The target is a PD(D/E)XK endonuclease domain-containing protein from Heliobacteriaceae.

Target sequence: MASIRSLGDAREVMVAGFLLLAGYNVSKPLSGASKYDLIVEKNGVCIKVQVKNLKRDPEYKNSPTPVYNLEVSSTNIETGKQVAYKPSEVDVIIGYNVEERCFVAVPLADFDGKTSGVVHSRDGLRSNYFHSWSALEEFVNNALSRKA

Starting binder sequence: GKYFIRVFGLHPAFAGRVKNPPLSEKPDEATINRLKEKLIARAKAEIEKEIAKLPEGSPQAQALEMVLKQLDSFPDDTEVEVYPESEKGKVLNR

Predicted complex (target, then binder):
């Protein structure tokens, strides 16, 4: 088996596996210039997906249930500043925590142009996206209902 | 009365695959453990079936093999919360 060289590679491979099990086709762009990591496809609908690290939110360390933070931005190399993804660049952000073996899939629009956001694992903000493929299912269903 | 369950800590391979029909009795620990074992066995069987459909050594097969390996080494830390069915709306809207 080809070795996985970085934690980012491990996250993408695991997420690709989960998506295959959920009935999606998964492709990776040849170029590293795109803002998405994966093209995820079902029923002819292609979804631009970025895979991010899902980290425990330190401001919620005393929460009775796990709470995470998901970064939805890239670093501008010249300025060092975080730049939020644009709707034209990414459709869905998938966060995966390798150590805790949990994920979330959130439509980019849900972040409303912010560079990060909170994800509750059980009850709270974005908990409906936690361990659910609903963000992808809704994207596919909406795209199919449009005559494009 | 009837009961429903909420299941937490399932492996990502189970996302969207768990069916939780109402229970006529409050489940005991043995019943919960049996449900967990059944879910794990089903997931492993499904992953193996999907791998068999793919070319040997393909990137897709490698991804699924990594999921299977993670599931095999994954200690069962699944949490189950049990609620009366009468509380379903309150619980799911909190």
């Amino acid at each position: 088996m080809a070795s996985i060289r970085s934690l980012g590679d491990a996250r993408e491979v695991m997420v690709a596996g989960f998506l295959l099990l959920a009935g999606y086709n998964v492709s990776k762009p040849l170029s590293g210039a795109s803002k998405y990591d994966l093209i995820v496809e079902k029923n002819g609908v292609c979804i631009k997906v970025q895979v991010k690290n899902l980290k425990r939110d330190p401001e919620y360390k005393n929460s009775p249930t796990p709470v995470y933070n998901l970064e939805v931005s890239s670093t501008n190399i010249e300025t060092g500043k975080q730049v939020a993804y644009k709707p034209s660049e990414v459709d869905v952000i998938i966060g995966y925590n390798v150590e805790e073996r949990c994920f979330v899939a959130v439509p980019l629009a849900d972040f409303d142009g912010k560079t990060s956001g909170v994800v509750h694992s059980r009850d709270g903000l974005r908990s409906n996206y936690f361990h659910s493929w609903s963000a992808l299912e809704e994207f596919v269903n909406n795209a199919l209902s449009r005559k494009a | 009365g009837k009961y429903f369950i909420r299941v937490f800590g399932l492996h990502p391979a189970f996302a969207g695959r768990v069916k939780n029909p109402p229970l006529s009795e409050k489940p005991d620990e043995a019943t919960i453990n049996r449900l967990k074992e059944k879910l794990i066995a089903r997931a492993k069987a499904e992953i193996e079936k999907e791998i068999a459909k793919l070319p040997e050594g393909s990137p897709q097969a490698q991804a699924l093999e990594m999921v299977l390996k993670q599931l095999d080494s994954f200690p069962d830390d699944t949490e189950v919360e049990v609620y009366p069915e009468s509380e379903k709306g309150k619980v799911l809207n909190r």

None of these binders has been made or assayed; all structures and outcomes are computed predictions.

Trial 1 makes F8S, in the binder's first strand, and is predicted to diminish binding sharply. The binder's Phe8 rests against target Arg122, whereas with serine the model cannot place the binder reliably. An aromatic ring can lie against arginine's flat, charged end, and serine is probably too small to replace that surface. The starting design remains the parent sequence.

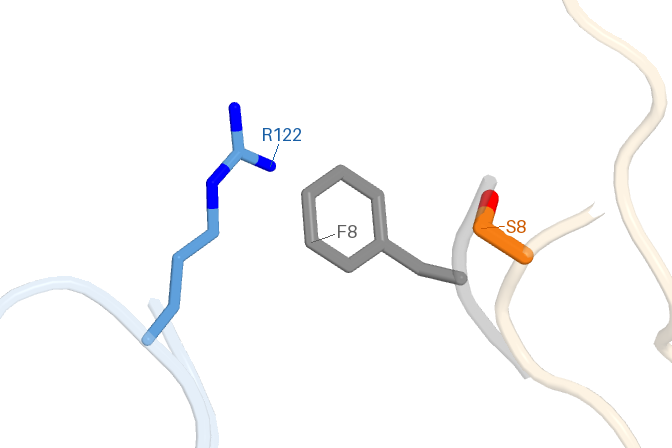
F8S beside target Arg122, with the old side chain in gray, the new one in orange and the target in blue. Only one of the repeated predictions is pictured each time, with dashes for its possible hydrogen bonds; some don't hold up in repeat predictions, and the text doesn't count them.

Trial 2 makes L64I, in the binder's second helix, and the modelled interaction gets much stronger. Leucine touches target Gly17, Leu20 and Leu21; isoleucine keeps only the leucines. Around it, however, binder Ile51 now reaches target Leu21, and binder Val67 adds target Met14 and Leu21, although binder Leu10 loses its backbone hydrogen bond to target His131. Branching closer to the backbone may let the neighboring side chains settle more closely on this hydrophobic target helix. L64I joins the parent sequence.

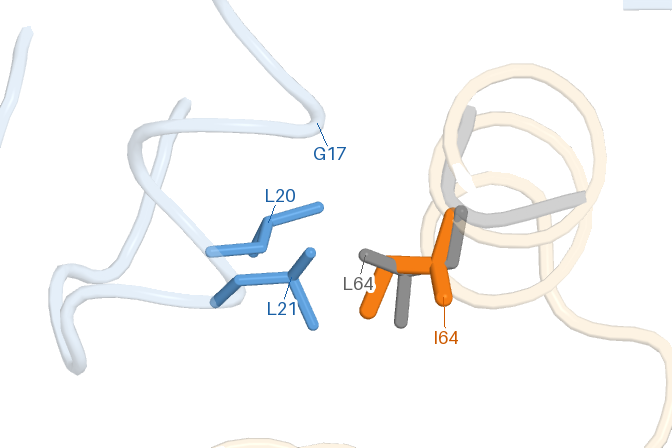
L64I with target Gly17, Leu20 and Leu21.

In trial 3, the first-strand mutation F8K leaves the design far less likely to bind, by the model. The ring that lies on target Arg122 is gone, and no dependable bound arrangement emerges. Lysine would also bring a positive charge close to the arginine, so repulsion may add to the cost of losing the ring. Phe8 stays.

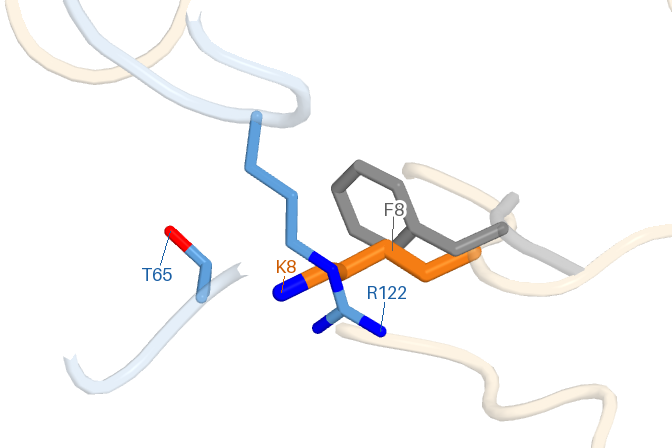
F8K, with the variant superimposed on the parent's pose, near target Thr65 and Arg122.

Trial 4 puts G16N into a binder loop, and the variant is predicted to bind much worse. Glycine only grazes target Trp133, and asparagine finds no lasting partner. The binder shifts, bringing its His11, Ala13 and Phe14 onto target Trp133, Ala22 and Leu21 respectively, while its Arg6 and Phe8 lose their hold on the target's Arg122–Asp123 loop. Glycine may permit a loop shape that a larger residue disturbs, and it is retained.

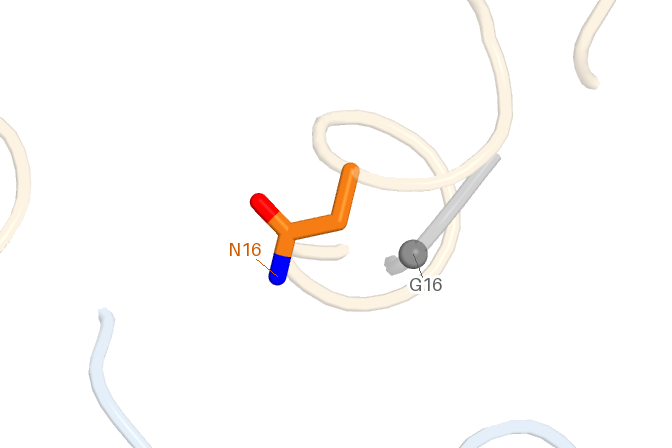
G16N, with the parent overlaid on the new pose and no target residue near enough to draw.

With E81L, in the binder's second strand, trial 5 gives a far weaker modelled interaction. Glutamate forms a salt bridge with target Arg122, while leucine has no persistent contact. The binder moves, and its Arg6 and Phe8 also let go of that target loop. New contacts, from binder Ala63 to target Ala16 and from the backbone of binder Ser73 to target Arg101, do not compensate. The negative charge probably helps hold Arg122 against the binder's strands, and the mutation is dropped.

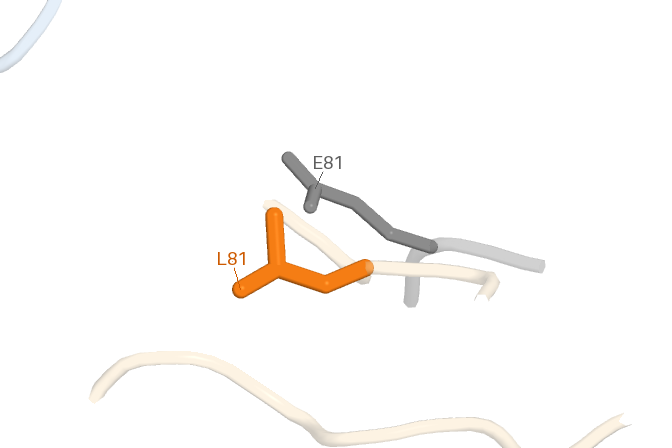
E81L, with the parent overlaid on the new pose and no target residue within drawing range.

Trial 6 introduces F74S, in the loop after the binder's second helix, and is predicted to boost binding. Phenylalanine simply leans on target Arg101; serine still touches it and adds a hydrogen bond. This arginine appears to be better served by a small polar partner than by a bulky ring. The parent sequence now carries L64I+F74S.

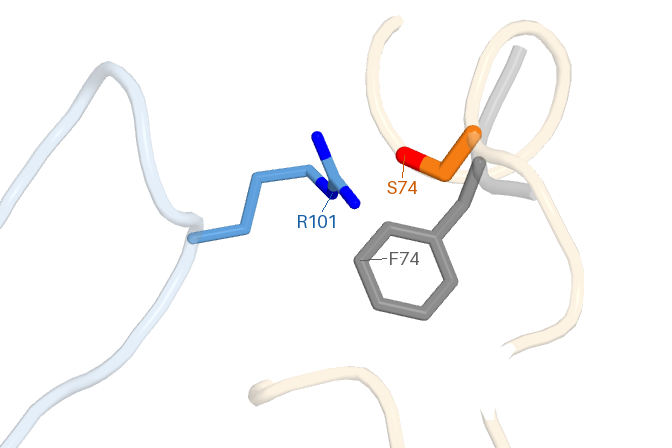
F74S next to target Arg101.

Trial 7 makes I64M in the second helix, and predicted binding falls steeply. Methionine touches target Leu20 and Leu21, as isoleucine does, but other contacts suffer. Binder Glu50 leaves target Leu21, binder Arg17 leaves target Ala22, and binder Arg6 loses its hydrogen bond to the backbone of target Arg122. Leucine, isoleucine and methionine are all hydrophobic, so isoleucine's advantage probably lies in its compact, less flexible shape. Ile64 is kept.

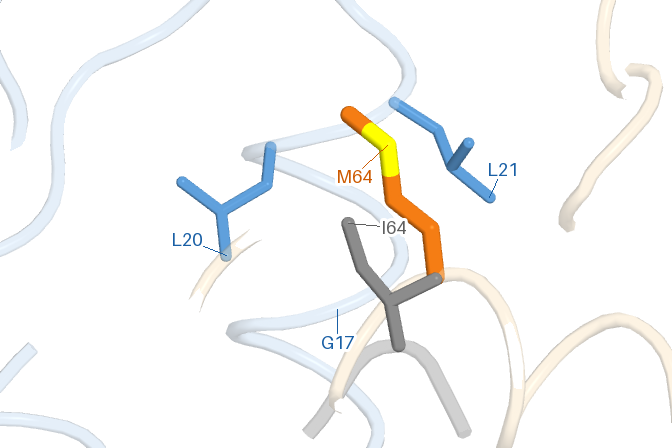
I64M with target Gly17, Leu20 and Leu21.

In trial 8, R94H changes the binder's C-terminal residue, and the design is predicted to bind worse. Arginine lies against target Asp123, forms a salt bridge with it and shares a backbone-to-backbone hydrogen bond with target Gly124. Histidine touches target Arg122 instead. Binder Arg6 loses its bond to the Arg122 backbone, and binder Arg17 comes off target Ala22. Being shorter and mostly uncharged, histidine is probably a poor partner for the aspartate. The parent sequence is unchanged.

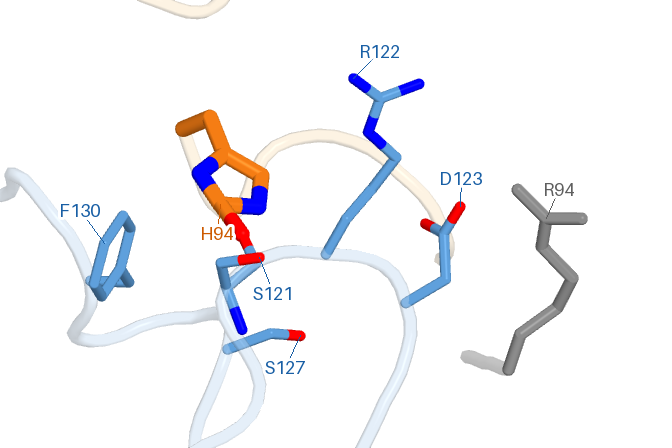
R94H, with the parent overlaid on the new pose, among target Ser121, Arg122, Asp123, Ser127 and Phe130.

Trial 9 places F8D in the first strand, and the modelled interaction gets much weaker. Aspartate replaces the ring's contact with a salt bridge to target Arg122. However, binder Arg6 loses both its hydrogen bond to that residue's backbone and its salt bridge to target Asp123, ending up near Arg122's like charge. Binder His11 gains target Phe18, while binder Arg17 loses target Ala22. An attractive charge pair seems not to repay the loss of the ring and the disturbance around it, so Phe8 remains.

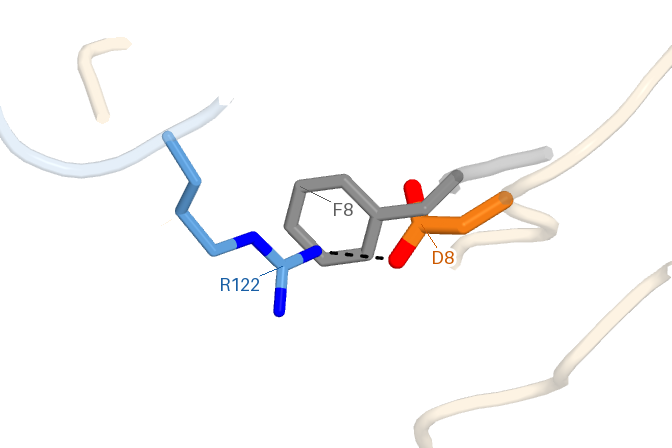
F8D beside target Arg122.

F8I, at the same strand position in trial 10, is predicted to diminish binding greatly. Unlike phenylalanine, isoleucine fails to stay in touch with target Arg122, which also loses its backbone hydrogen bond from binder Arg6 and its salt bridge with binder Glu79. Taken with serine, lysine and aspartate, this suggests that the position needs a broad aromatic face and that hydrophobicity alone is not enough. The mutation is not carried forward.

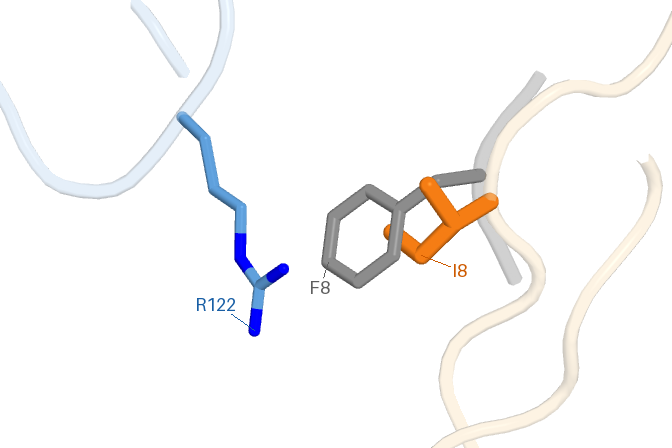
F8I beside target Arg122.

Trial 11 makes R94V at the C-terminus, and by the model the variant is much less likely to bind. Valine still touches target Asp123 but lacks arginine's salt bridge and its backbone bond to target Gly124. The binder repositions: its Gln62 meets target Ile4, while its Arg6, Arg17 and Ile51 lose contacts with target Arg122, Ala22 and Leu21 respectively. As with histidine, the likely problem is the lack of a long, positive side chain for Asp123. Arg94 is retained.

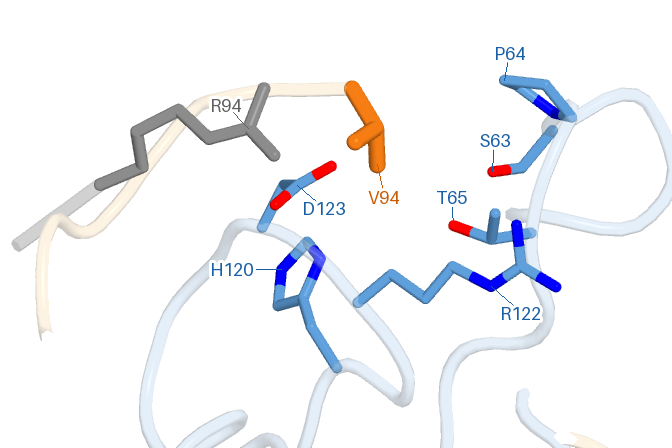
R94V, with the parent overlaid on the new pose, near target residues including His120, Arg122 and Asp123.

Trial 12 brings M66F into the second helix, and the design is predicted to bind far worse. Methionine sits against target Val13 and Met14; phenylalanine keeps these and reaches target Ile4 too, while binder Gln70 gains a backbone hydrogen bond to target Arg101. Yet binder Glu50 and Ile51 both leave target Leu21, and binder Arg6 loses its bond to the backbone of target Arg122. The rigid ring may gain local contact at the expense of the wider fit. Met66 stays.

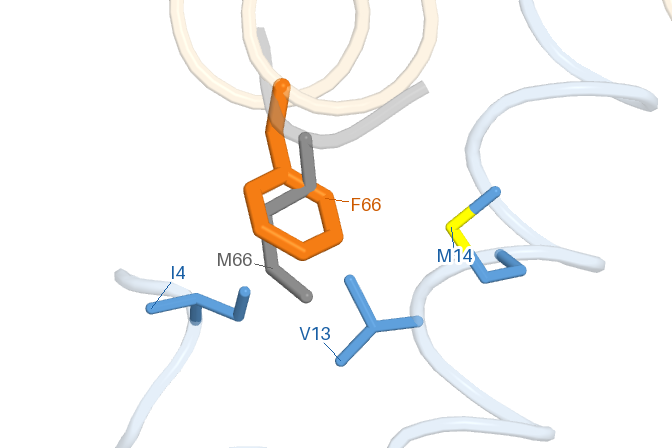
M66F with target Ile4, Val13 and Met14.

In trial 13, R6S in the first strand weakens the modelled interaction by a wide margin. Arginine hydrogen-bonds to the backbone of target Arg122 and pairs with target Asp123, while serine holds on to nothing. In the shifted complex, binder Phe8, Pro12 and Ala15 lose target Arg122, Arg101 and Phe103 respectively. Binder Glu87 gains a salt bridge to Arg122 and binder Ser74 a backbone bond to Arg101, but arginine's reach and charge appear to matter more. The parent sequence keeps Arg6.

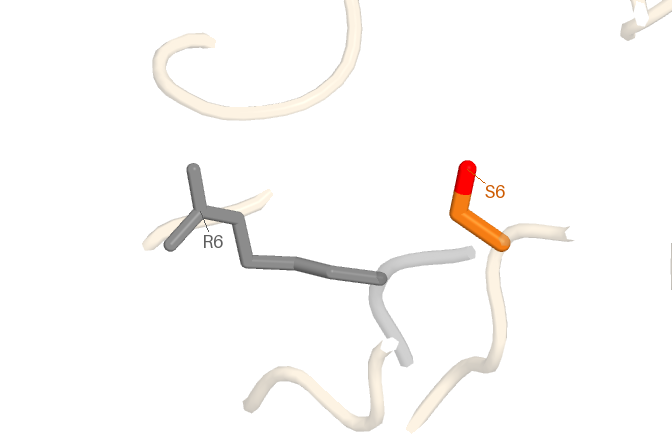
R6S, with the parent overlaid on the new pose and no target residue close enough to show.

Trial 14 makes E50S, in the binder's first helix, and is predicted to diminish binding. Glutamate lies against target Leu21 and Gly23, whereas serine makes no consistent contact. Binder Ile51 also loses target Leu21, and binder Arg17 loses target Ala22. Since Glu50 has no salt bridge with the target, its contribution may come from its length more than its charge. The mutation is set aside.

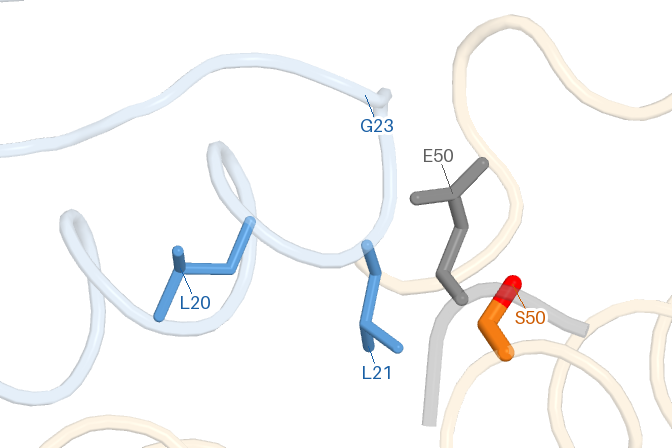
E50S with target Leu20, Leu21 and Gly23.

With S74P, in the loop after the second helix, the trial 15 variant is predicted to bind much worse. Serine touches and hydrogen-bonds to target Arg101; proline does neither. Binder Gln70 gains a backbone bond to Arg101 and binder His11 meets target Phe18, but binder Arg6 and Arg17 lose contacts with target Arg122 and Ala22. Like phenylalanine, proline lacks a hydroxyl, and its constrained backbone may also bend the loop. Ser74 is kept.

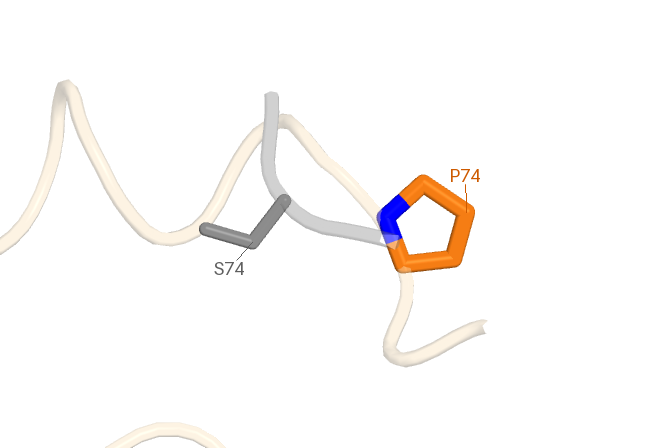
S74P, with the parent overlaid on the new pose and no target residue near enough to include.

The best design overall is L64I+F74S. It is predicted to bind far better than the starting design, and its interface is modelled with confidence.

Final binder sequence: GKYFIRVFGLHPAFAGRVKNPPLSEKPDEATINRLKEKLIARAKAEIEKEIAKLPEGSPQAQAIEMVLKQLDSSPDDTEVEVYPESEKGKVLNR

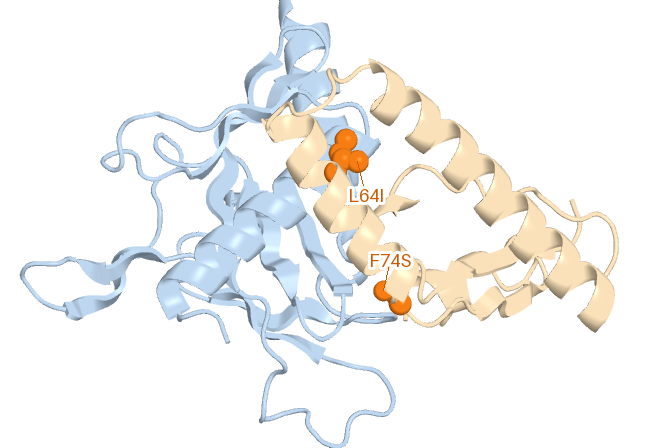
The final complex, with the target in pale blue, the binder in pale orange and the side chains changed by L64I+F74S as orange spheres.

The predictions favor a binder that covers the target's hydrophobic helix, from Val13 to Ala22, with closely fitted side chains. Isoleucine does best of those tried at binder position 64, flexible methionine is preferred to phenylalanine at 66, and the longer glutamate to serine at 50. Binder Ile47, Ile51 and Val67 share this surface, and binder Pro12 and Ala15 meet the target's aromatic patch around Phe103, though no trial varies them.

At the target's Arg122–Asp123 loop, the model favors an aromatic ring at binder position 8, acidic residues at 81 and probably 79 for Arg122, and long, positive arginines at 6 and 94 for Asp123. Target Arg101, which also pairs with binder Asp77, is best matched by a small hydrogen-bonding residue at 74, and the binder's loop does better with glycine than asparagine at 16.

The predictions argue against shortening or neutralizing the charged anchors, replacing the ring at 8 with a small, charged or aliphatic side chain, adding a ring at 66, or putting proline at 74. Even a new salt bridge or extra hydrophobic contact is disfavored when it comes with a looser modelled hold on target Leu21 or the Arg122–Asp123 loop.